# Fitting a nanobody to a phage helix-turn-helix protein, one swap at a time

A binding site made mostly of β-strands poses a mixed chemical problem. Charged side chains, hydrophobic ones and exposed backbone lie close together, so a binder has to cover the greasy parts while replacing the hydrogen bonds that polar groups would otherwise make with water. Here the site belongs to a helix-turn-helix DNA binding domain protein from an unclassified Caudoviricetes phage, and the binder is a 126-residue nanobody (VHH).

Target sequence, possibly one domain of the protein: MSTALHLAIEDQDYLDGQWKTLNRERHMNDASEETLKVALRQIFQRESDSASKDTVQVRSVVLDATGSLVTAHNRTAKQRTLWYIGEE

Starting nanobody: EVQLLESGGGLVQAGDSLRLSCAASGRTFSILTMGWFRQAPGKEREFVAAINPLGDNTYYADSVKGRFTISRDNAKNTVYLQMNSLKPEDTAIYYCAARTQIGYLDNPPPEDYKYWGQGTQVTVSS

Here is the predicted structure of the unmutated complex.
Amino acid sequence: MSTALHLAIEDQDYLDGQWKTLNRERHMNDASEETLKVALRQIFQRESDSASKDTVQVRSVVLDATGSLVTAHNRTAKQRTLWYIGEE
Amino acid sequence: EVQLLESGGGLVQAGDSLRLSCAASGRTFSILTMGWFRQAPGKEREFVAAINPLGDNTYYADSVKGRFTISRDNAKNTVYLQMNSLKPEDTAIYYCAARTQIGYLDNPPPEDYKYWGQGTQVTVSS
């Protein structure tokens, strides 16, 4: 079994009372966990800054306590993007 | 590595309620999809319920909809199965299971789950 890590990016829509995955991408294949957590913190900072400047969409951005998952939730559009450490 | 430990099983009467718990240790719980499966004697293991990492998507087998509720507490690394209106046909060993996909779709097959607990027995007498 492979334990290789990557940056996963997942777009989701909210339909029929559930979140549905529209697509999933893999980036930074075979990166270390440390490198991926740095990338996630940078993504968190970028997305948080964008959300704070948005005057049309109601958006929130969260980095989980372990630094392994960033969620950007567009409540107006009922869409969200997740960035996380994926395994293969 | 993820280790899963179920608890809360027991012997109850039809119509009773029971709450199962599954404590997770090891790899980050917050990126795991958690599921409950069950296996009655002489039958194949069947899907019961699942919950995504954020806790905002839940999935249920038709046989338990409206009676069972899955939930999770990421601060405690624990997933729960609240079982109400229990029937004799709910009698089985209940297994906690986990996988690393976020936002995964409905009722994934058992082979997609990487980590499994030892199981806890639930017996419902009439």

All structures and outcomes here come from prediction rather than measurement. Numbering is sequential along each chain and follows no antibody scheme.

In the starting model, the nanobody's CDR1 loop meets target D64, T66 and E87, CDR2 meets target Q18, W19 and R80, and CDR3 meets target T21, L82, Y84 and E87. Each variant makes one swap in the working design, meaning the best design so far.

## Y to N at position 104

Binder Y104, in CDR3, only grazes target E10. After the swap to N, predicted affinity is much higher, and this variant becomes the working design.

N104 rests against target T21 and hydrogen bonds to its backbone, although binder Y59 loses its contact with target Q18. The short amide probably suits a backbone partner that the tyrosine leaves unused.

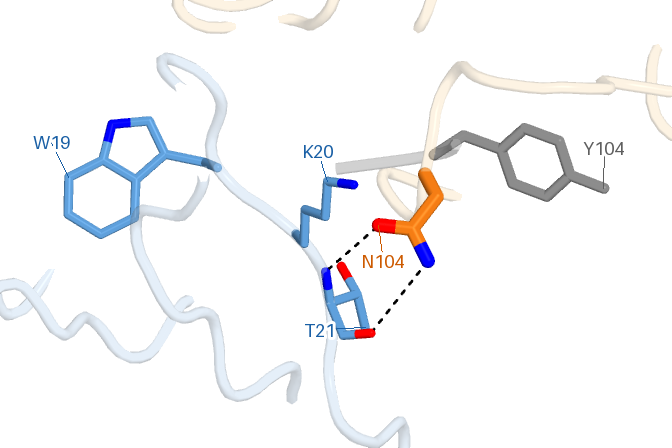
Y to N at position 104, with the old side chain in gray, the new one in orange, and target W19, K20 and T21 in blue. Here and below, any dashes link polar atoms that lie close in one sampled model; a bond that most other predictions lack is treated as absent in the text.

## D to W at position 56

Binder D56, in CDR2, forms a salt bridge with target R80. The modeled complex suggests that W here greatly loosens binding, so D56 stays.

The variant has no reliable docked arrangement from which to read contacts. Losing the negative charge and adding a bulky indole are both plausible causes.

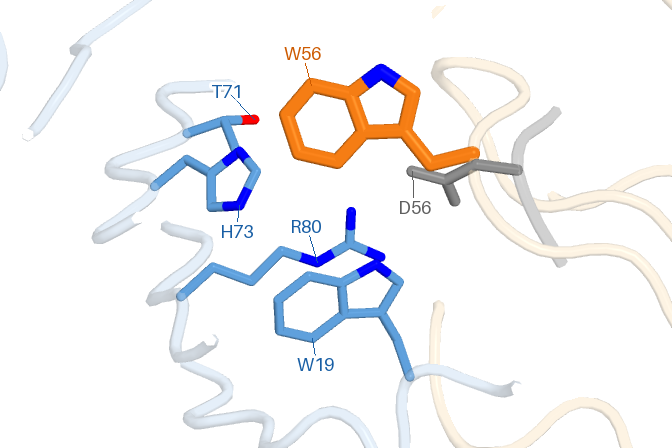
D to W at position 56, with target W19, T71, H73 and R80.

## D to E at position 56

This swap keeps the charge that pairs D56 with target R80 and adds one methylene. The predicted consequence for complex formation is a loss, and the working design keeps D56.

E56 still bridges to R80. Elsewhere, binder T28 gains contact with target S68, while binder N104 stops packing against target T21. Charge alone seems insufficient, and the longer acid may nudge the nanobody out of its best position.

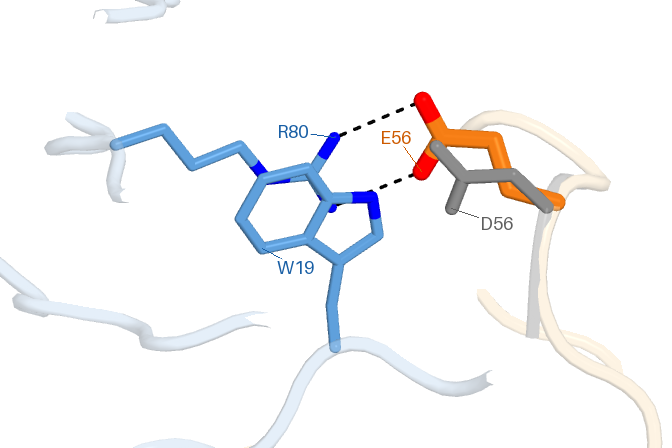
D to E at position 56, with target W19 and R80.

## I to R at position 102

Binder I102, in CDR3, lies against target L82 and Y84, and its backbone hydrogen bonds to target E10 and Y84. Set against the working design, the R variant is predicted to be a much weaker binder and is dropped.

No dependable pose emerges. A long, charged side chain is probably a poor match for this hydrophobic patch, even with an acid nearby.

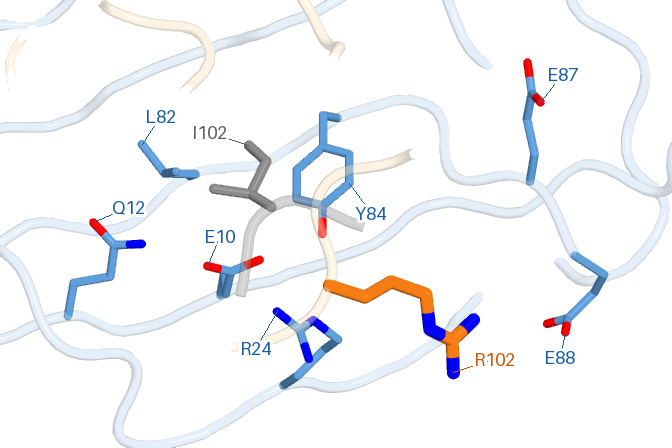
I to R at position 102, with target residues including E10, L82 and Y84.

## Q to I at position 101

Binder Q101, in CDR3, makes only glancing contact with target E10, R24 and Y84. As a result of the swap to I, the nanobody gains predicted affinity, and I101 joins N104 in the working design.

I101 packs against target R24, and binder R27 picks up a salt bridge with target E33. Arginine has a hydrocarbon stem beneath its charged tip, which may explain why a nonpolar neighbor helps.

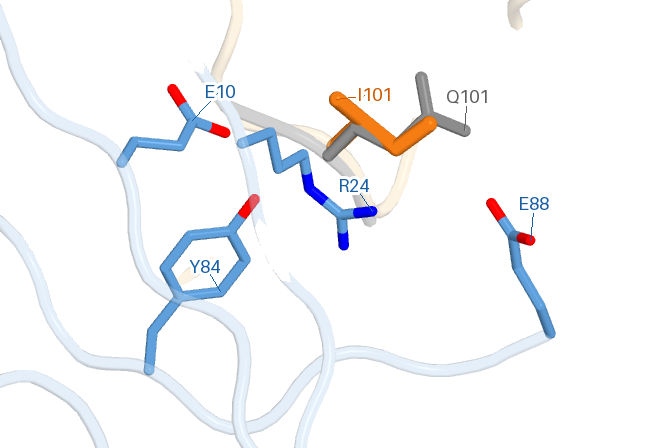
Q to I at position 101, with target E10, R24, Y84 and E88.

## N to F at position 104

Binder N104 hydrogen bonds to the backbone of target T21. After the swap to F, computed affinity is far lower, so N104 is retained.

F104 leans on target K20, and binder D56 gains a hydrogen bond to target W19. However, binder I102 loses its backbone bonds to target E10 and Y84, and binder I31 leaves target I85. The ring cannot replace the amide's hydrogen bond and appears to disturb the neighboring loop.

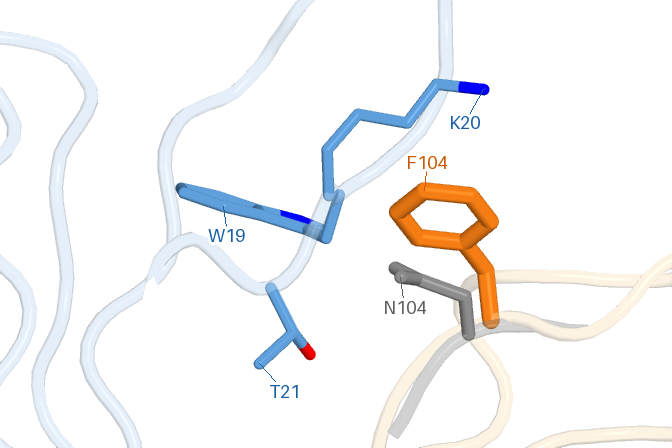
N to F at position 104, with target W19, K20 and T21.

## N to L at position 104

Leucine is roughly the shape of N104, the binder's link to the backbone of target T21. Modeling suggests that this swap sharply loosens binding relative to the working design, which stays as it is.

The variant cannot be placed on the target with confidence. Taken with the F result, this suggests that the polar amide matters, and that avoiding a large ring is not enough.

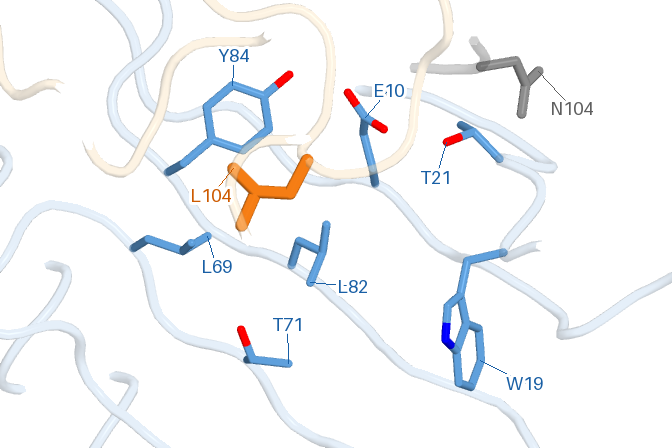
N to L at position 104, laid onto the earlier design's pose, with target residues including W19, T21 and L82.

## I to F at position 101

Binder I101 sits against target R24, and this swap puts an aromatic ring in its place. For complex formation, the predicted result is a gain, so the working design now carries F101 and N104.

F101 also packs against R24, while the salt bridge between binder R27 and target E33 disappears. A flat ring may cover arginine better, perhaps through a cation–π interaction, but the contacts alone do not explain the gain.

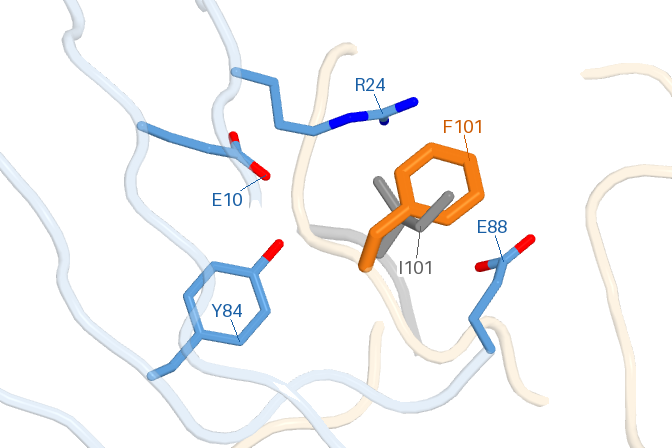
I to F at position 101, with target E10, R24, Y84 and E88.

## N to R at position 52

Binder N52, in CDR2, just brushes target R80. Compared with the working design, the R variant is a weaker binder in the prediction and is not kept.

R52 packs against target W19 and bonds to its backbone, but it brings a positive charge close to R80. Binder N57 also loses its own bond to W19 and its packing on target Q18 and W19. Repulsion and the displaced contacts likely outweigh the new ones.

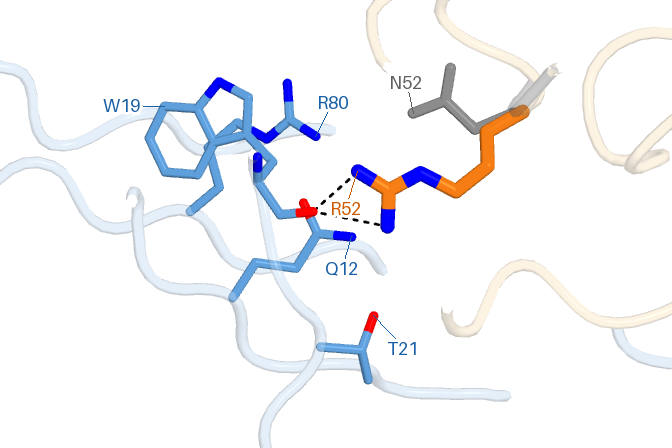
N to R at position 52, with target Q12, W19, T21 and R80.

## D to W at position 56, with F101 present

Binder D56 still pairs with target R80 in the current working design. As a result of the swap to W, much predicted affinity is lost, and D56 remains.

Again the model settles on no trustworthy pose. The improvement at position 101 apparently cannot make up for replacing this small acid.

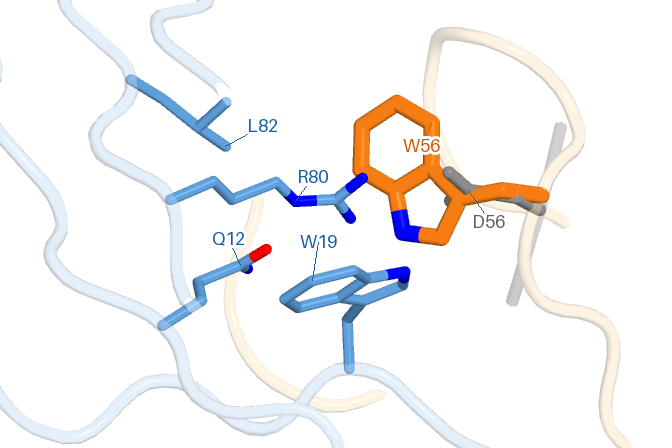
D to W at position 56, with target Q12, W19, R80 and L82.

## N to W at position 57

Binder N57, in CDR2, touches target Q18 and W19 and hydrogen bonds to the W19 backbone. After the swap to W, expected affinity is much lower, so N57 stays.

W57 lies on target G17 and Q18 instead, and binder T58 loses its backbone hydrogen bond to Q18. The indole seems to trade two well-placed polar links for less useful surface contact.

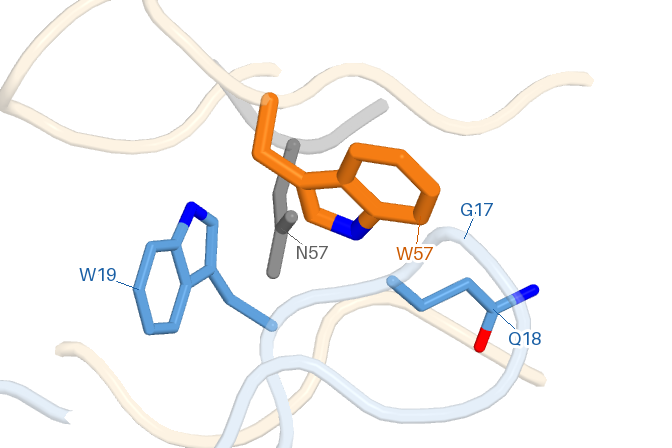
N to W at position 57, with target G17, Q18 and W19.

## D to Y at position 106

Binder D106, in CDR3, has only marginal contact with target K20. The modeled complex suggests that Y here loosens binding considerably, and the variant is set aside.

Y106 gains a hydrogen bond to K20, but binder T100 loses its bond to the backbone of target E87, and binder I102 loses its backbone bonds to target E10 and Y84. The aspartate may help through loop shape or longer-range attraction to the lysine.

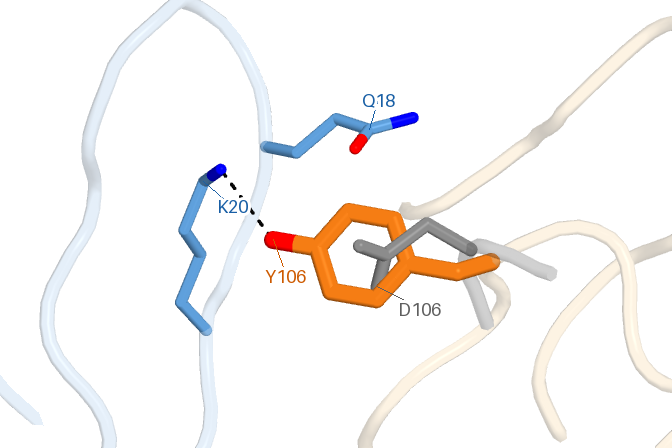
D to Y at position 106, with target Q18 and K20.

## G to Y at position 103

Binder G103, in CDR3, hydrogen bonds through its backbone to target E10 and T21. The computed effect of Y on complex formation is a large loss, so G103 is kept.

Y103 hardly reaches either partner. Binder I102 loses its bond to target E10 and its packing on target L82, and binder T100 loses its bond to target E87, although binder R27 regains its bridge to target E33. Glycine's small size and backbone freedom probably let the loop lie close to the strands.

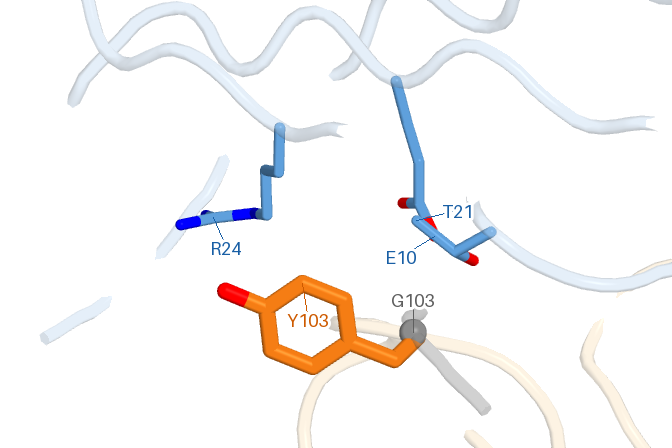
G to Y at position 103, with target E10, T21 and R24.

## I to L at position 102

Binder I102 now packs against target E10, L82 and Y84, with backbone bonds to E10 and Y84. Set against the working design, the L variant is predicted to bind more weakly, and I102 stays.

L102 keeps both bonds and the L82 and Y84 contacts but no longer packs against E10. Binder G103 loses its bond to target T21, and binder N104 loses its packing there. Moving the side chain's branch point seems enough to shift its neighbors.

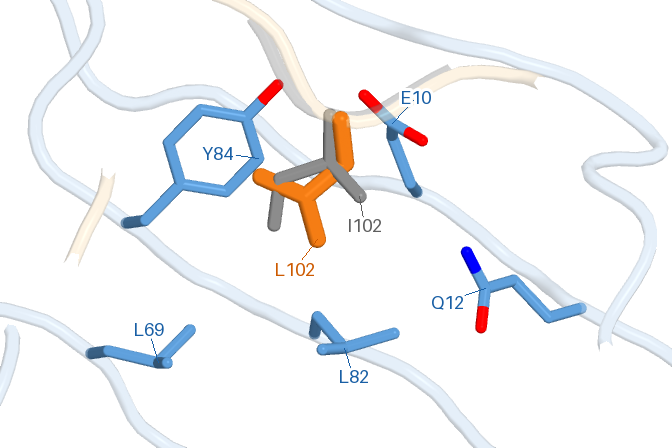
I to L at position 102, with target E10, Q12, L69, L82 and Y84.

## N to G at position 104

Binder N104 both rests on target T21 and bonds to its backbone. As a result of the swap to G, predicted affinity falls steeply, and the working design is unchanged.

G104 makes no consistent target contact. Binder F101 gains packing on target Y84, but binder S30, I102 and G103 lose hydrogen bonds to target T66, E10 and T21, respectively. With Y, F, L and G all faring much worse than N, the likely advantage is the amide's specific hydrogen bond.

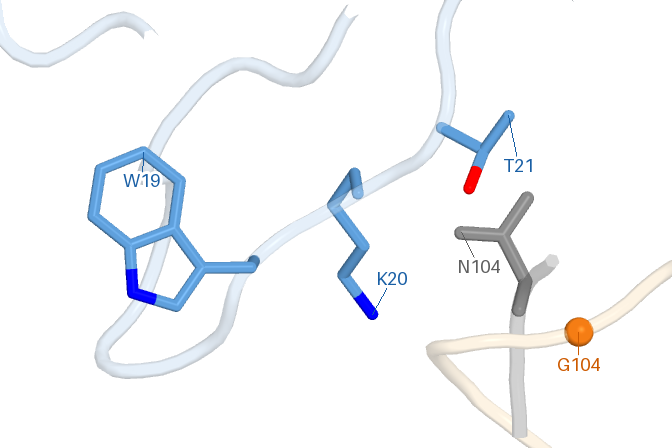
N to G at position 104, with target W19, K20 and T21.

## R to S at position 27

Binder R27, in CDR1, lies against target L5 and forms a salt bridge with target E87. After the swap to S, predicted affinity is about the same, and the working design keeps R27.

S27 only skims E87. The lost bridge may be worth little because water competes for it, or because CDR3 also engages E87.

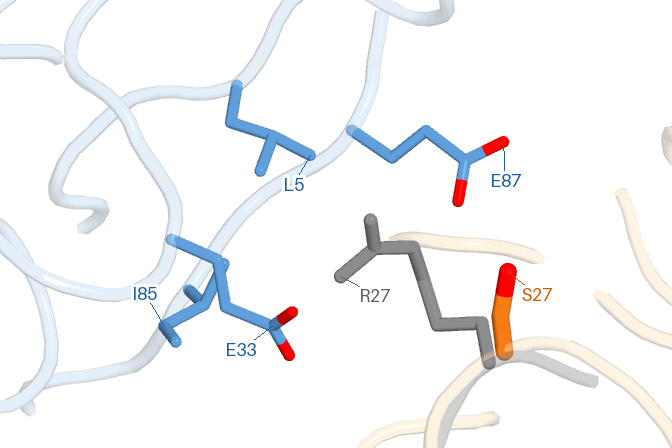
R to S at position 27, with target L5, E33, I85 and E87.

## The resulting design: Q to F at position 101 and Y to N at position 104

The best design overall carries these two CDR3 swaps. It is predicted to bind far better than the starting nanobody, and its interface is modeled with confidence.

Final sequence: EVQLLESGGGLVQAGDSLRLSCAASGRTFSILTMGWFRQAPGKEREFVAAINPLGDNTYYADSVKGRFTISRDNAKNTVYLQMNSLKPEDTAIYYCAARTFIGNLDNPPPEDYKYWGQGTQVTVSS

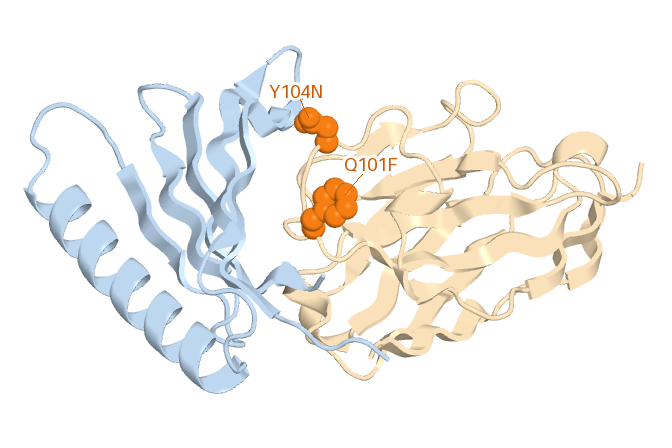
The whole final complex, with the target in pale blue, the binder in pale orange, and the changed side chains F101 and N104 as orange spheres.

## What this target wants from a binder

The predictions favor a CDR3 that fits closely against the target's strands. Binder position 101 does best with a hydrophobic side chain against target R24, with F ahead of I. Position 102 favors isoleucine on target L82 and Y84, position 103 a glycine whose backbone reaches target E10 and T21, and position 104 an asparagine bonded to the T21 backbone.

In CDR2, the models favor the short acid D56 opposite target R80 and the small amide N57 at the backbone of target W19. Binder T100, K114 and Y115 also engage target E87, though no swap tests them, while binder R27 appears dispensable.

The predictions argue against large aromatic side chains at binder positions 56, 57, 103, 104 and 106, and against arginine at 52 or 102. They also disfavor a new contact that comes at the cost of the hydrogen bonds holding CDR2 and CDR3 to the strands.